Student: What surface does the binder cover? The target is a UrcA family protein from Gluconobacter: MIRFSTLLLCALSTASLALPLQAADAAPTGIGTSSTEIDLSSLDLTATRDWTIANQKIARASHAVCQKLIQDNWLPDTEAADCEQDAFSRAHEDLYALRDQQRTLHQSGHQNGHVLLALSAGK
The starting nanobody is: QVQLQESGGGLVQAGGSLRLSCAASGSILGGVFVTWYRQAPGKQREWVATMFIDGGDDYASSVEGRFTLSRDNAKNTVYLQMNSLKPEDTAVYYCNLDTFAGDYWGQGTQVTVSS

Predicted starting complex, target first:
Amino acid sequence: MIRFSTLLLCALSTASLALPLQAADAAPTGIGTSSTEIDLSSLDLTATRDWTIANQKIARASHAVCQKLIQDNWLPDTEAADCEQDAFSRAHEDLYALRDQQRTLHQSGHQNGHVLLALSAGK
Amino acid sequence: QVQLQESGGGLVQAGGSLRLSCAASGSILGGVFVTWYRQAPGKQREWVATMFIDGGDDYASSVEGRFTLSRDNAKNTVYLQMNSLKPEDTAVYYCNLDTFAGDYWGQGTQVTVSS
Repeated sequence: MIRFSTLLLCALSTASLALPLQAADAAPTGIGTSSTEIDLSSLDLTATRDWTIANQKIARASHAVCQKLIQDNWLPDTEAADCEQDAFSRAHEDLYALRDQQRTLHQSGHQNGHVLLALSAGK
Repeated sequence: QVQLQESGGGLVQAGGSLRLSCAASGSILGGVFVTWYRQAPGKQREWVATMFIDGGDDYASSVEGRFTLSRDNAKNTVYLQMNSLKPEDTAVYYCNLDTFAGDYWGQGTQVTVSS
């Protein structure tokens, strides 16, 4: 790995890639993948304004993960729209499931907990 | 470089109907959802309804059952059918198109419902 050999001055590797299970920036799996986590903990998905914000967040995340694949040459830019639509559709279904969970919690008098939504693209 | 144009606003008597259109021009790559907002004079902008391009619809409780979203994919146009209009529906109506990269606003169309 070129980056772990480091700069000659420091003789330190850029060990930021020493752990192949790191999710952000690099997925050195031999298959191009990109992923991110979206923190929805501050949102009430049963409230219309927060529902819109959550959908904007997953739309922007879908764009970001697909642009990463294009930037890293795993995806031609002509396939960006299909990549984004596929990533959004999967996350959007998860978002509906989370909203249903929050409706149930609100009816039982519970507050929402820590909410992370995973969003990924690639093979 | 997406431009939105709302149309179909106007003056109508209470109980009447109008259909608003939100047409996108220019390149629309990856449109995700369209939201209608409205703003009456002196009030904050209010959410009305959202159509997801993959088929889900959501409505504000004040318009549910009276307003219906639809889309013509060939024309890149979203419609808001407004039935049983009330004076409190009087506002400037705006559409917002959310894409994967950002969102775009139209200029608005006036709806006036007289009693």

Tutor: It covers a helical face mixing aromatic, polar and charged side chains. All structures and outcomes here are computed, with no measurements behind them. Numbering is sequential along each chain, not an antibody scheme. Each design mutates the template, the best binder so far.

Student: Does Asp58→Phe/Phe100→Val improve binding, or is it a liability?

Tutor: It's a large predicted liability. In the template, CDR2's Asp58 hydrogen-bonds to target Trp51, while CDR3's Phe100 packs against target Ala59, Ser62, His63, Glu84, Gln85 and Phe88. The variant has no reliable pose, and either mutation could be responsible.

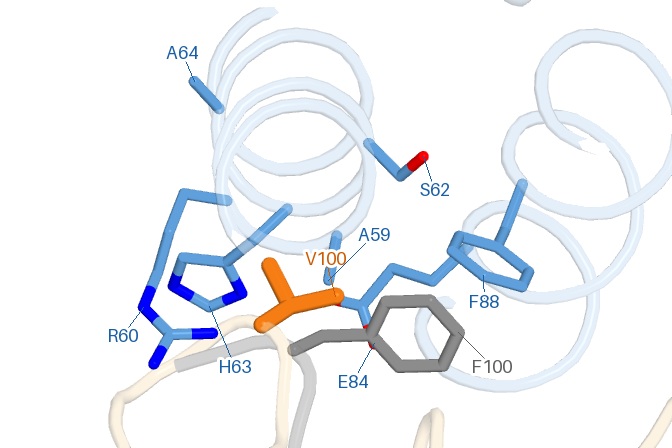
Phe100→Val, overlaid on the earlier pose near target Ala59, His63 and Phe88, with the old side chain gray, the new orange and the target blue. Each close-up shows one of several predicted models, with close polar atoms joined by dashes; the discussion ignores those that don't recur across predictions.

Student: Is Thr99→Trp predicted to improve on the template?

Tutor: No, it's a big step backward. CDR3's Thr99 makes a backbone hydrogen bond to target Arg60. Tryptophan has the same backbone but yields no dependable placement, so its bulk may disturb the loop.

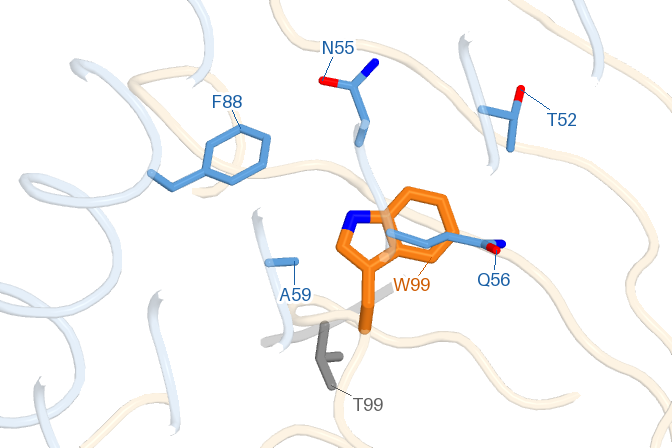
Thr99→Trp with target Asn55, Gln56 and Phe88.

Student: How does Phe33→Val/Ala101→Val stack up?

Tutor: Far behind in predicted binding. CDR1's Phe33 lies against target Asn55 and Gln56, and CDR3's Ala101 against target His63. One side chain shrinks, the other grows, and the pose becomes uncertain.

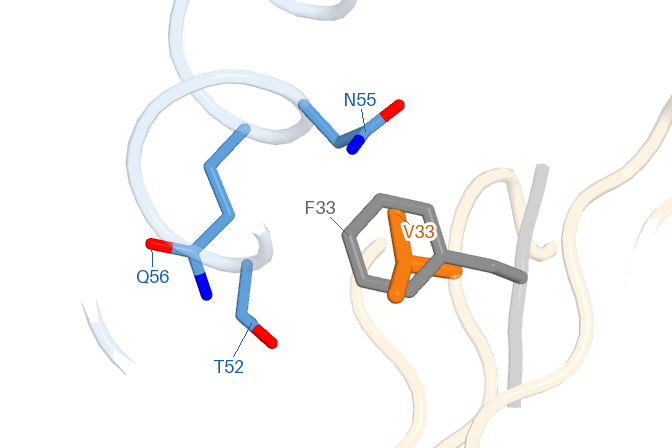
Phe33→Val with target Thr52, Asn55 and Gln56.

Student: Does Ala101→Leu help or hurt?

Tutor: It's predicted to hurt badly. Alanine's methyl rests on target His63, whereas leucine leaves no trustworthy pose. There is probably little room here.

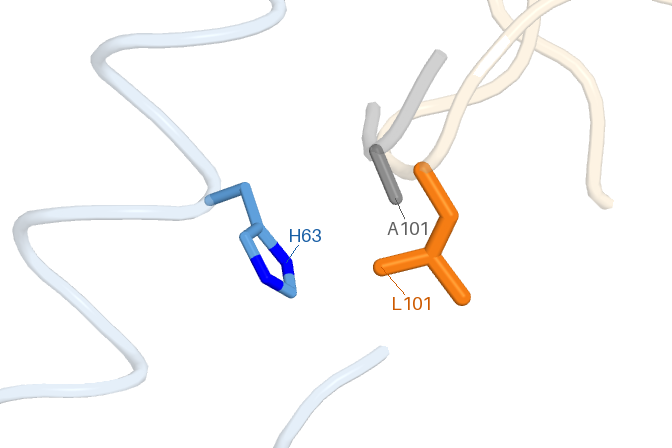
Ala101→Leu with target His63.

Student: Is Val32→Ala/Asp98→Phe an improvement?

Tutor: Yes, a large predicted one, and it becomes the template. In CDR1, Val32 touches target Ala59 and Phe88; alanine keeps only Phe88. In CDR3, Asp98's hydrogen bond to target Gln56 and salt bridge to Arg60 give way to phenylalanine packing on Gln56, Ala59 and Arg60. Polar side chains have carbon stretches that a ring can cover, which may help, though the mutations share the credit. Hydrogen bonds also appear from binder Asp58 to target Tyr96, and from binder Phe100's backbone to target Arg60.

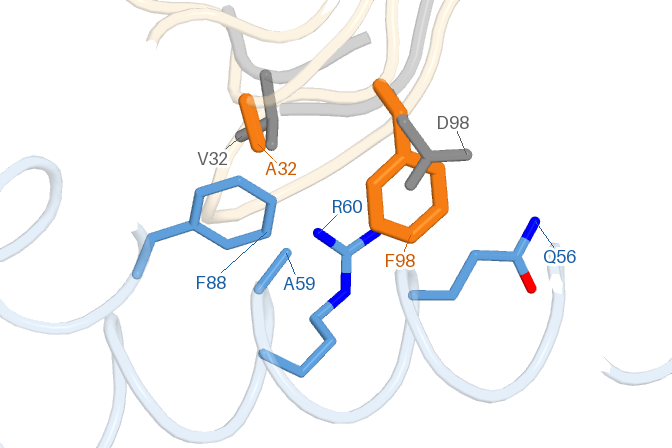
Val32→Ala/Asp98→Phe with target Gln56, Ala59, Arg60 and Phe88.

Student: Where does Phe100→Val/Gly102→Trp stand against the new template?

Tutor: Far behind, by prediction, with no settled pose. Valine probably cannot cover Phe100's broad patch, and tryptophan may crowd CDR3 where Gly102 only grazes target Arg60. The effects can't be separated.

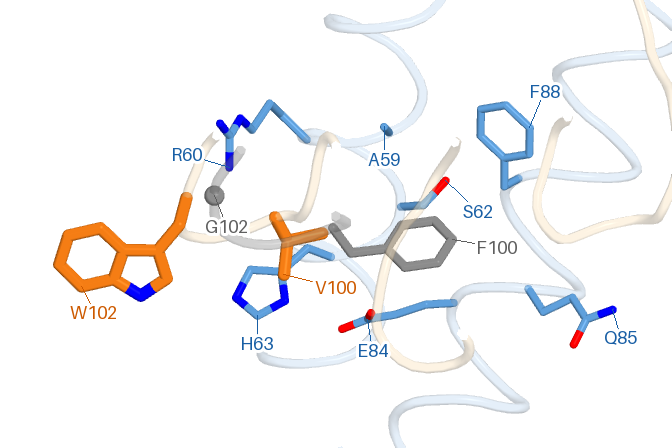
Phe100→Val/Gly102→Trp with target Arg60, His63 and Phe88.

Student: Is Phe33→Ser an asset or a liability?

Tutor: A severe predicted liability. Small, polar serine replaces the ring covering target Asn55 and Gln56, and no convincing pose remains. That packing seems important.

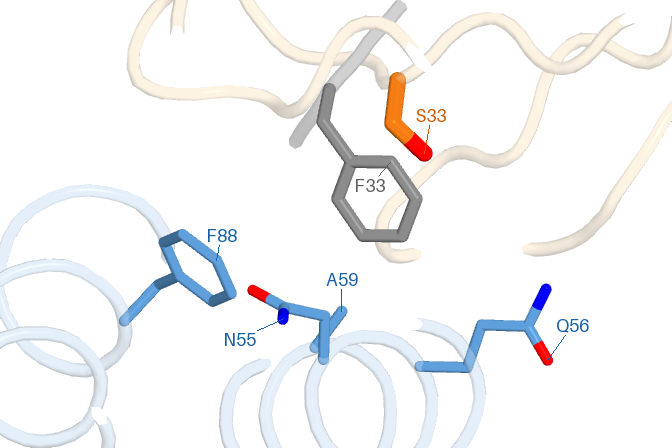
Phe33→Ser with target Asn55 and Gln56.

Student: Would Phe33→Leu improve on the template?

Tutor: No, it's predicted to be much worse. Leucine keeps target Asn55 and Gln56 and adds Ala59 and Phe88. But binder Phe98 loses target Ala59, binder Ile53 loses target Gln85, and binder Thr99 loses its hydrogen bond. A branched chain may seat the loops differently from a flat ring.

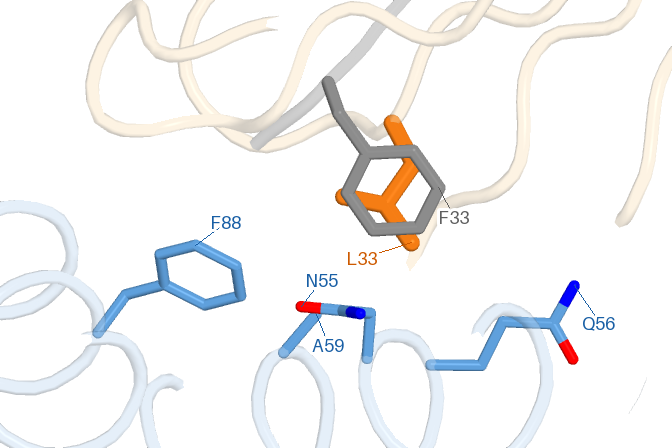
Phe33→Leu with target Asn55, Gln56, Ala59 and Phe88.

Student: How does Asp58→Glu compare?

Tutor: It's ahead in predicted binding and is carried forward. Both acids hydrogen-bond to target Trp51 and Tyr96, pack on Tyr96 and form a salt bridge with Arg99. The extra methylene may let the charge reach these partners more comfortably. Binder Gly102 also gains a backbone hydrogen bond to target Arg60.

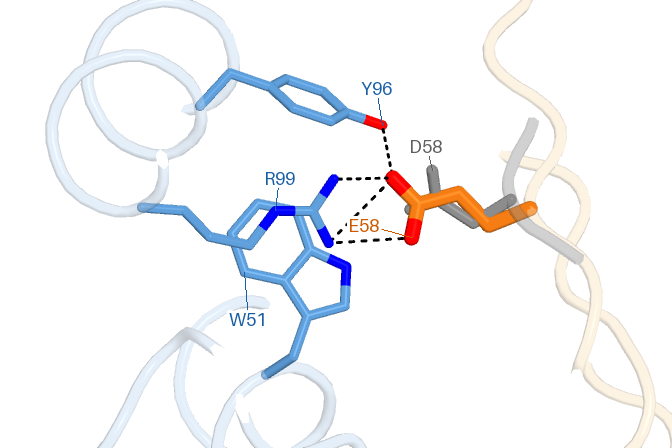
Asp58→Glu with target Trp51, Tyr96 and Arg99.

Student: Does Leu29→Ser/Phe33→Met strengthen binding or weaken it?

Tutor: It's expected to weaken it greatly. CDR1's Leu29 only brushes target Gln85, and serine makes no lasting contact. Methionine retains target Asn55 and Gln56, but binder Phe52 leaves target Phe88 and His92 and meets Trp51. The interface seems to shift, through either mutation or both.

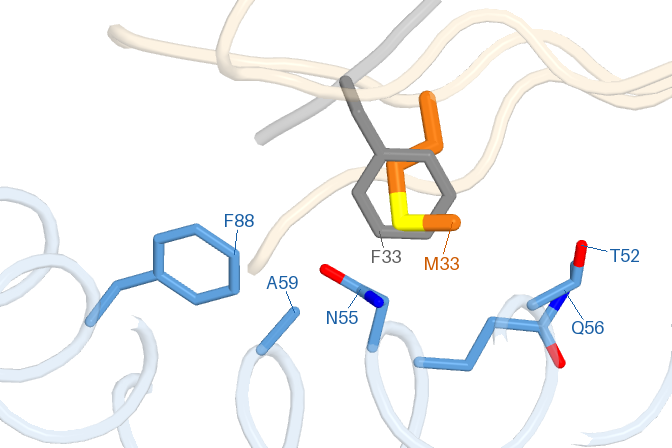
Phe33→Met with target Asn55, Gln56 and Phe88.

Student: Is Asp54→Asn/Ala101→Ser predicted to be better?

Tutor: No, roughly equal, so the template stays. In CDR2, asparagine preserves Asp54's hydrogen bond and packing with target His92 and adds contact with Ser89. Serine touches target His63 as alanine does. Apparently the charge at 54 is dispensable, and 101 accepts another small residue.

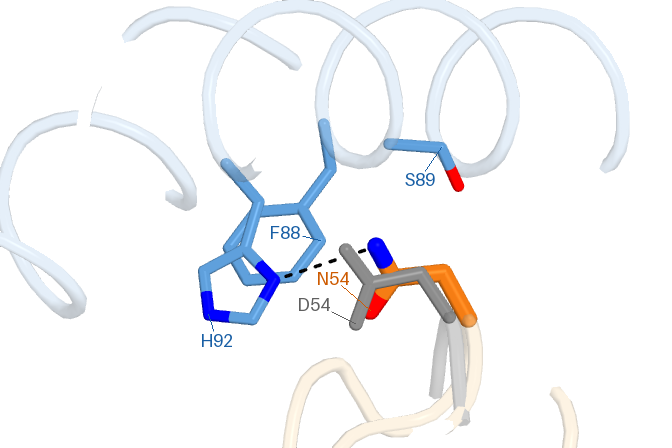
Asp54→Asn, with the old binder overlaid on the new pose, near target Phe88, Ser89 and His92.

Student: How does Phe52→Leu measure up?

Tutor: It's predicted to fall far behind. CDR2's Phe52 spans target Asn55, Phe88 and His92; leucine reaches only Asn55. Binder Glu58 also loses its hydrogen bond to target Tyr96. The ring probably braces CDR2 against those aromatic residues.

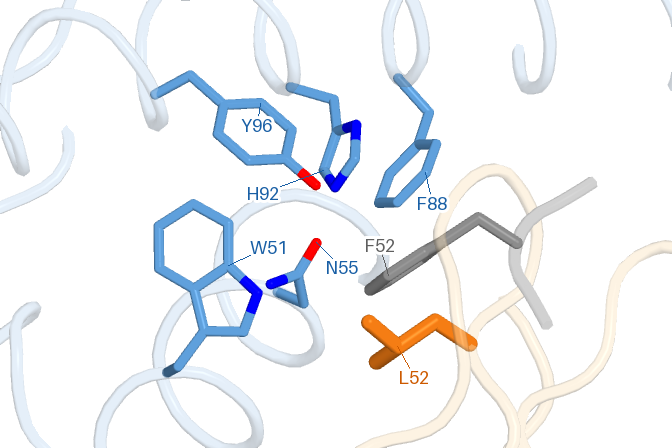
Phe52→Leu with target Asn55, Phe88 and His92.

Student: Is Phe52→Leu/Ile53→Leu a gain or a liability?

Tutor: A major predicted liability. Leu52 again touches only target Asn55. Next door, Ile53 packs on target Gln85 and Phe88, but leucine keeps only Phe88, and binder Glu58 loses both hydrogen bonds. Since Phe52→Leu is costly alone, this says little about position 53.

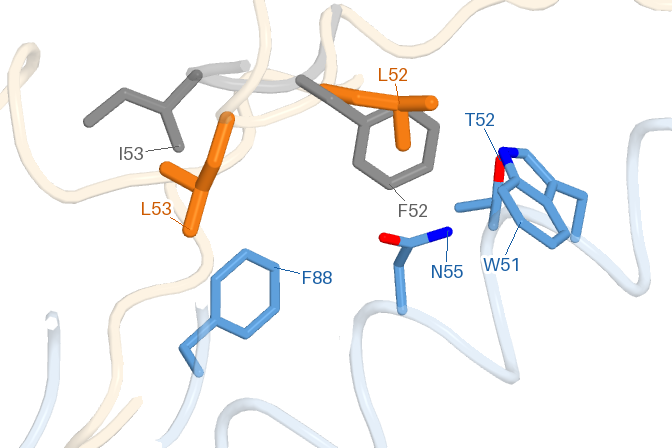
Phe52→Leu/Ile53→Leu, with the old binder overlaid on the new pose, near target Asn55 and Phe88.

Student: Does Phe98→Met improve on the template?

Tutor: No, the prediction is a long step backward, without a credible pose. Flexible methionine replaces the ring lying across target Gln56, Ala59 and Arg60, suggesting that shape matters beyond hydrophobicity.

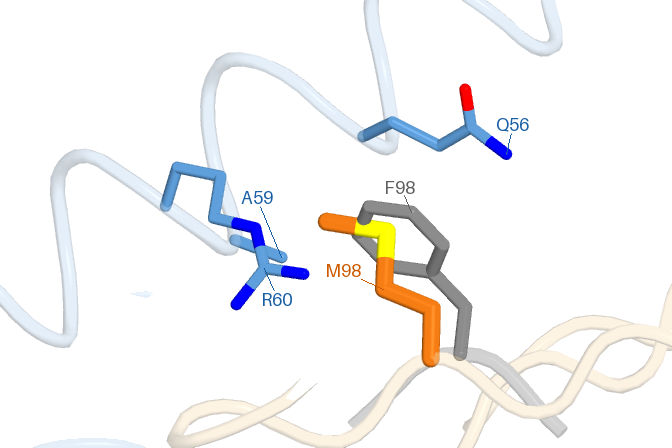
Phe98→Met with target Gln56, Ala59 and Arg60.

Student: How does Glu58→Ser/Phe100→Tyr stack up?

Tutor: Far behind in the predictions, with its placement unresolved. Serine lacks glutamate's reach and its charge for target Arg99, while tyrosine brings a hydroxyl into Phe100's closely packed site. Either could explain the drop.

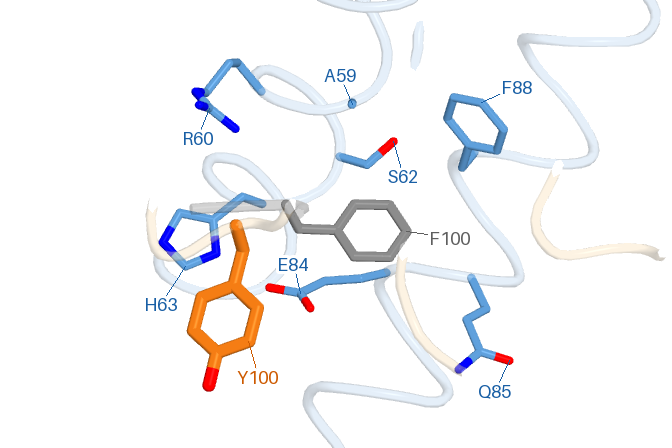
Phe100→Tyr, overlaid on the earlier pose near target Ser62, His63, Glu84 and Phe88.

Student: Does Gly56→Ile/Asp103→Glu help binding or harm it?

Tutor: It's predicted to help, and becomes the template. CDR2's Gly56 has no stable contact, whereas isoleucine packs on target His92 and Tyr96. CDR3's Asp103 skims target Arg60, and glutamate skims both Arg60 and Gln56. Binder Asp54 stops packing on target His92, and binder Phe100 on target Gln85. Covering two aromatic rings is a plausible source of the gain, but neither mutation appears alone.

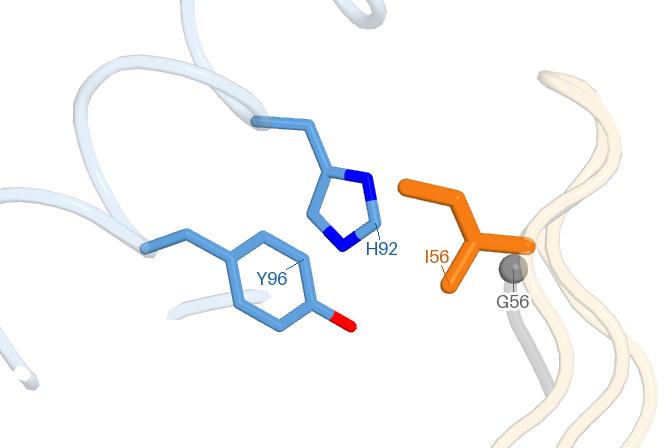
Gly56→Ile with target His92 and Tyr96.

Student: Is Phe33→Val an advance on this template?

Tutor: No, a large predicted setback. Valine gives up target Asn55 and Gln56 and hardly reaches Ala59. Binder Phe98 and Phe100 both lose target Ala59, and binder Thr99 its hydrogen bond, so the ring at 33 may also support CDR3.

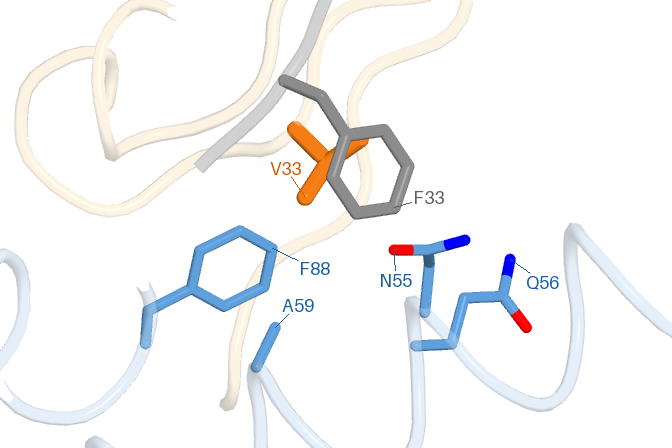
Phe33→Val with target Asn55, Gln56 and Ala59.

Student: Where does Ile28→Thr/Ala32→Val land?

Tutor: Far behind on predicted binding. CDR1's position 28 makes no persistent contact either way. Valine packs on target Ala59 and Phe88, which alanine now only brushes, yet binder Ile56, Thr99 and Ala101 lose their contacts with target His92, Arg60 and His63, respectively. Valine may wedge the surfaces apart, or threonine may alter the loop.

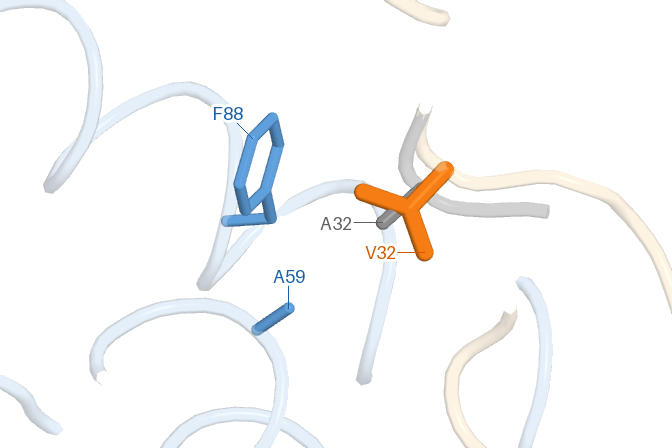
Ala32→Val with target Ala59 and Phe88.

Student: Does Ile53→Gln/Thr99→Gly improve binding, or is it a liability?

Tutor: It's a large predicted liability. Glutamine keeps Ile53's contact with target Gln85 but drops Phe88. Glycine loses Thr99's backbone bond to target Arg60, perhaps by loosening CDR3, and binder Ile56 slips off target His92. Both mutations may contribute.

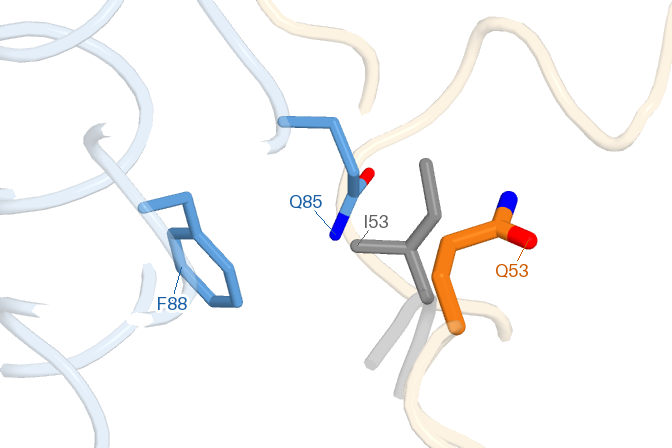
Ile53→Gln with target Gln85 and Phe88.

Student: Which design is best overall?

Tutor: The one carrying Val32→Ala/Gly56→Ile/Asp58→Glu/Asp98→Phe/Asp103→Glu. It has a confidently modelled interface and is predicted to bind far better than the start: QVQLQESGGGLVQAGGSLRLSCAASGSILGGAFVTWYRQAPGKQREWVATMFIDGIDEYASSVEGRFTLSRDNAKNTVYLQMNSLKPEDTAVYYCNLFTFAGEYWGQGTQVTVSS

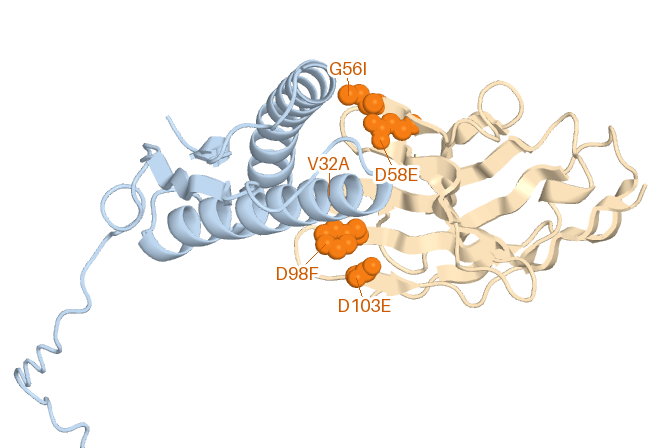
The final complex, target pale blue and binder pale orange, with side chains that differ from the start as orange spheres.

Student: What does this target want from a binder?

Tutor: The predictions favor aromatic packing across its helices. Binder Phe33 covers target Asn55 and Gln56; binder Phe52 spans target Asn55, Phe88 and His92; binder Phe98 covers target Gln56, Ala59 and Arg60; and binder Phe100 lies among target Ala59, Ser62, His63, Glu84 and Phe88.

Around these, they favor glutamate at binder 58 for target Trp51, Tyr96 and Arg99, and a hydrogen-bonding residue at binder 54 for target His92. Threonine at binder 99 keeps a backbone bond to target Arg60, and binder 101 prefers a small side chain. With evidence only from paired mutations, they also favor alanine at 32 and isoleucine at 53 and 56.

They disfavor swapping those rings for smaller or flexible side chains, and adding bulk at binder 99 or 101. Extra contacts at one position are not enough when the rest of the interface slips.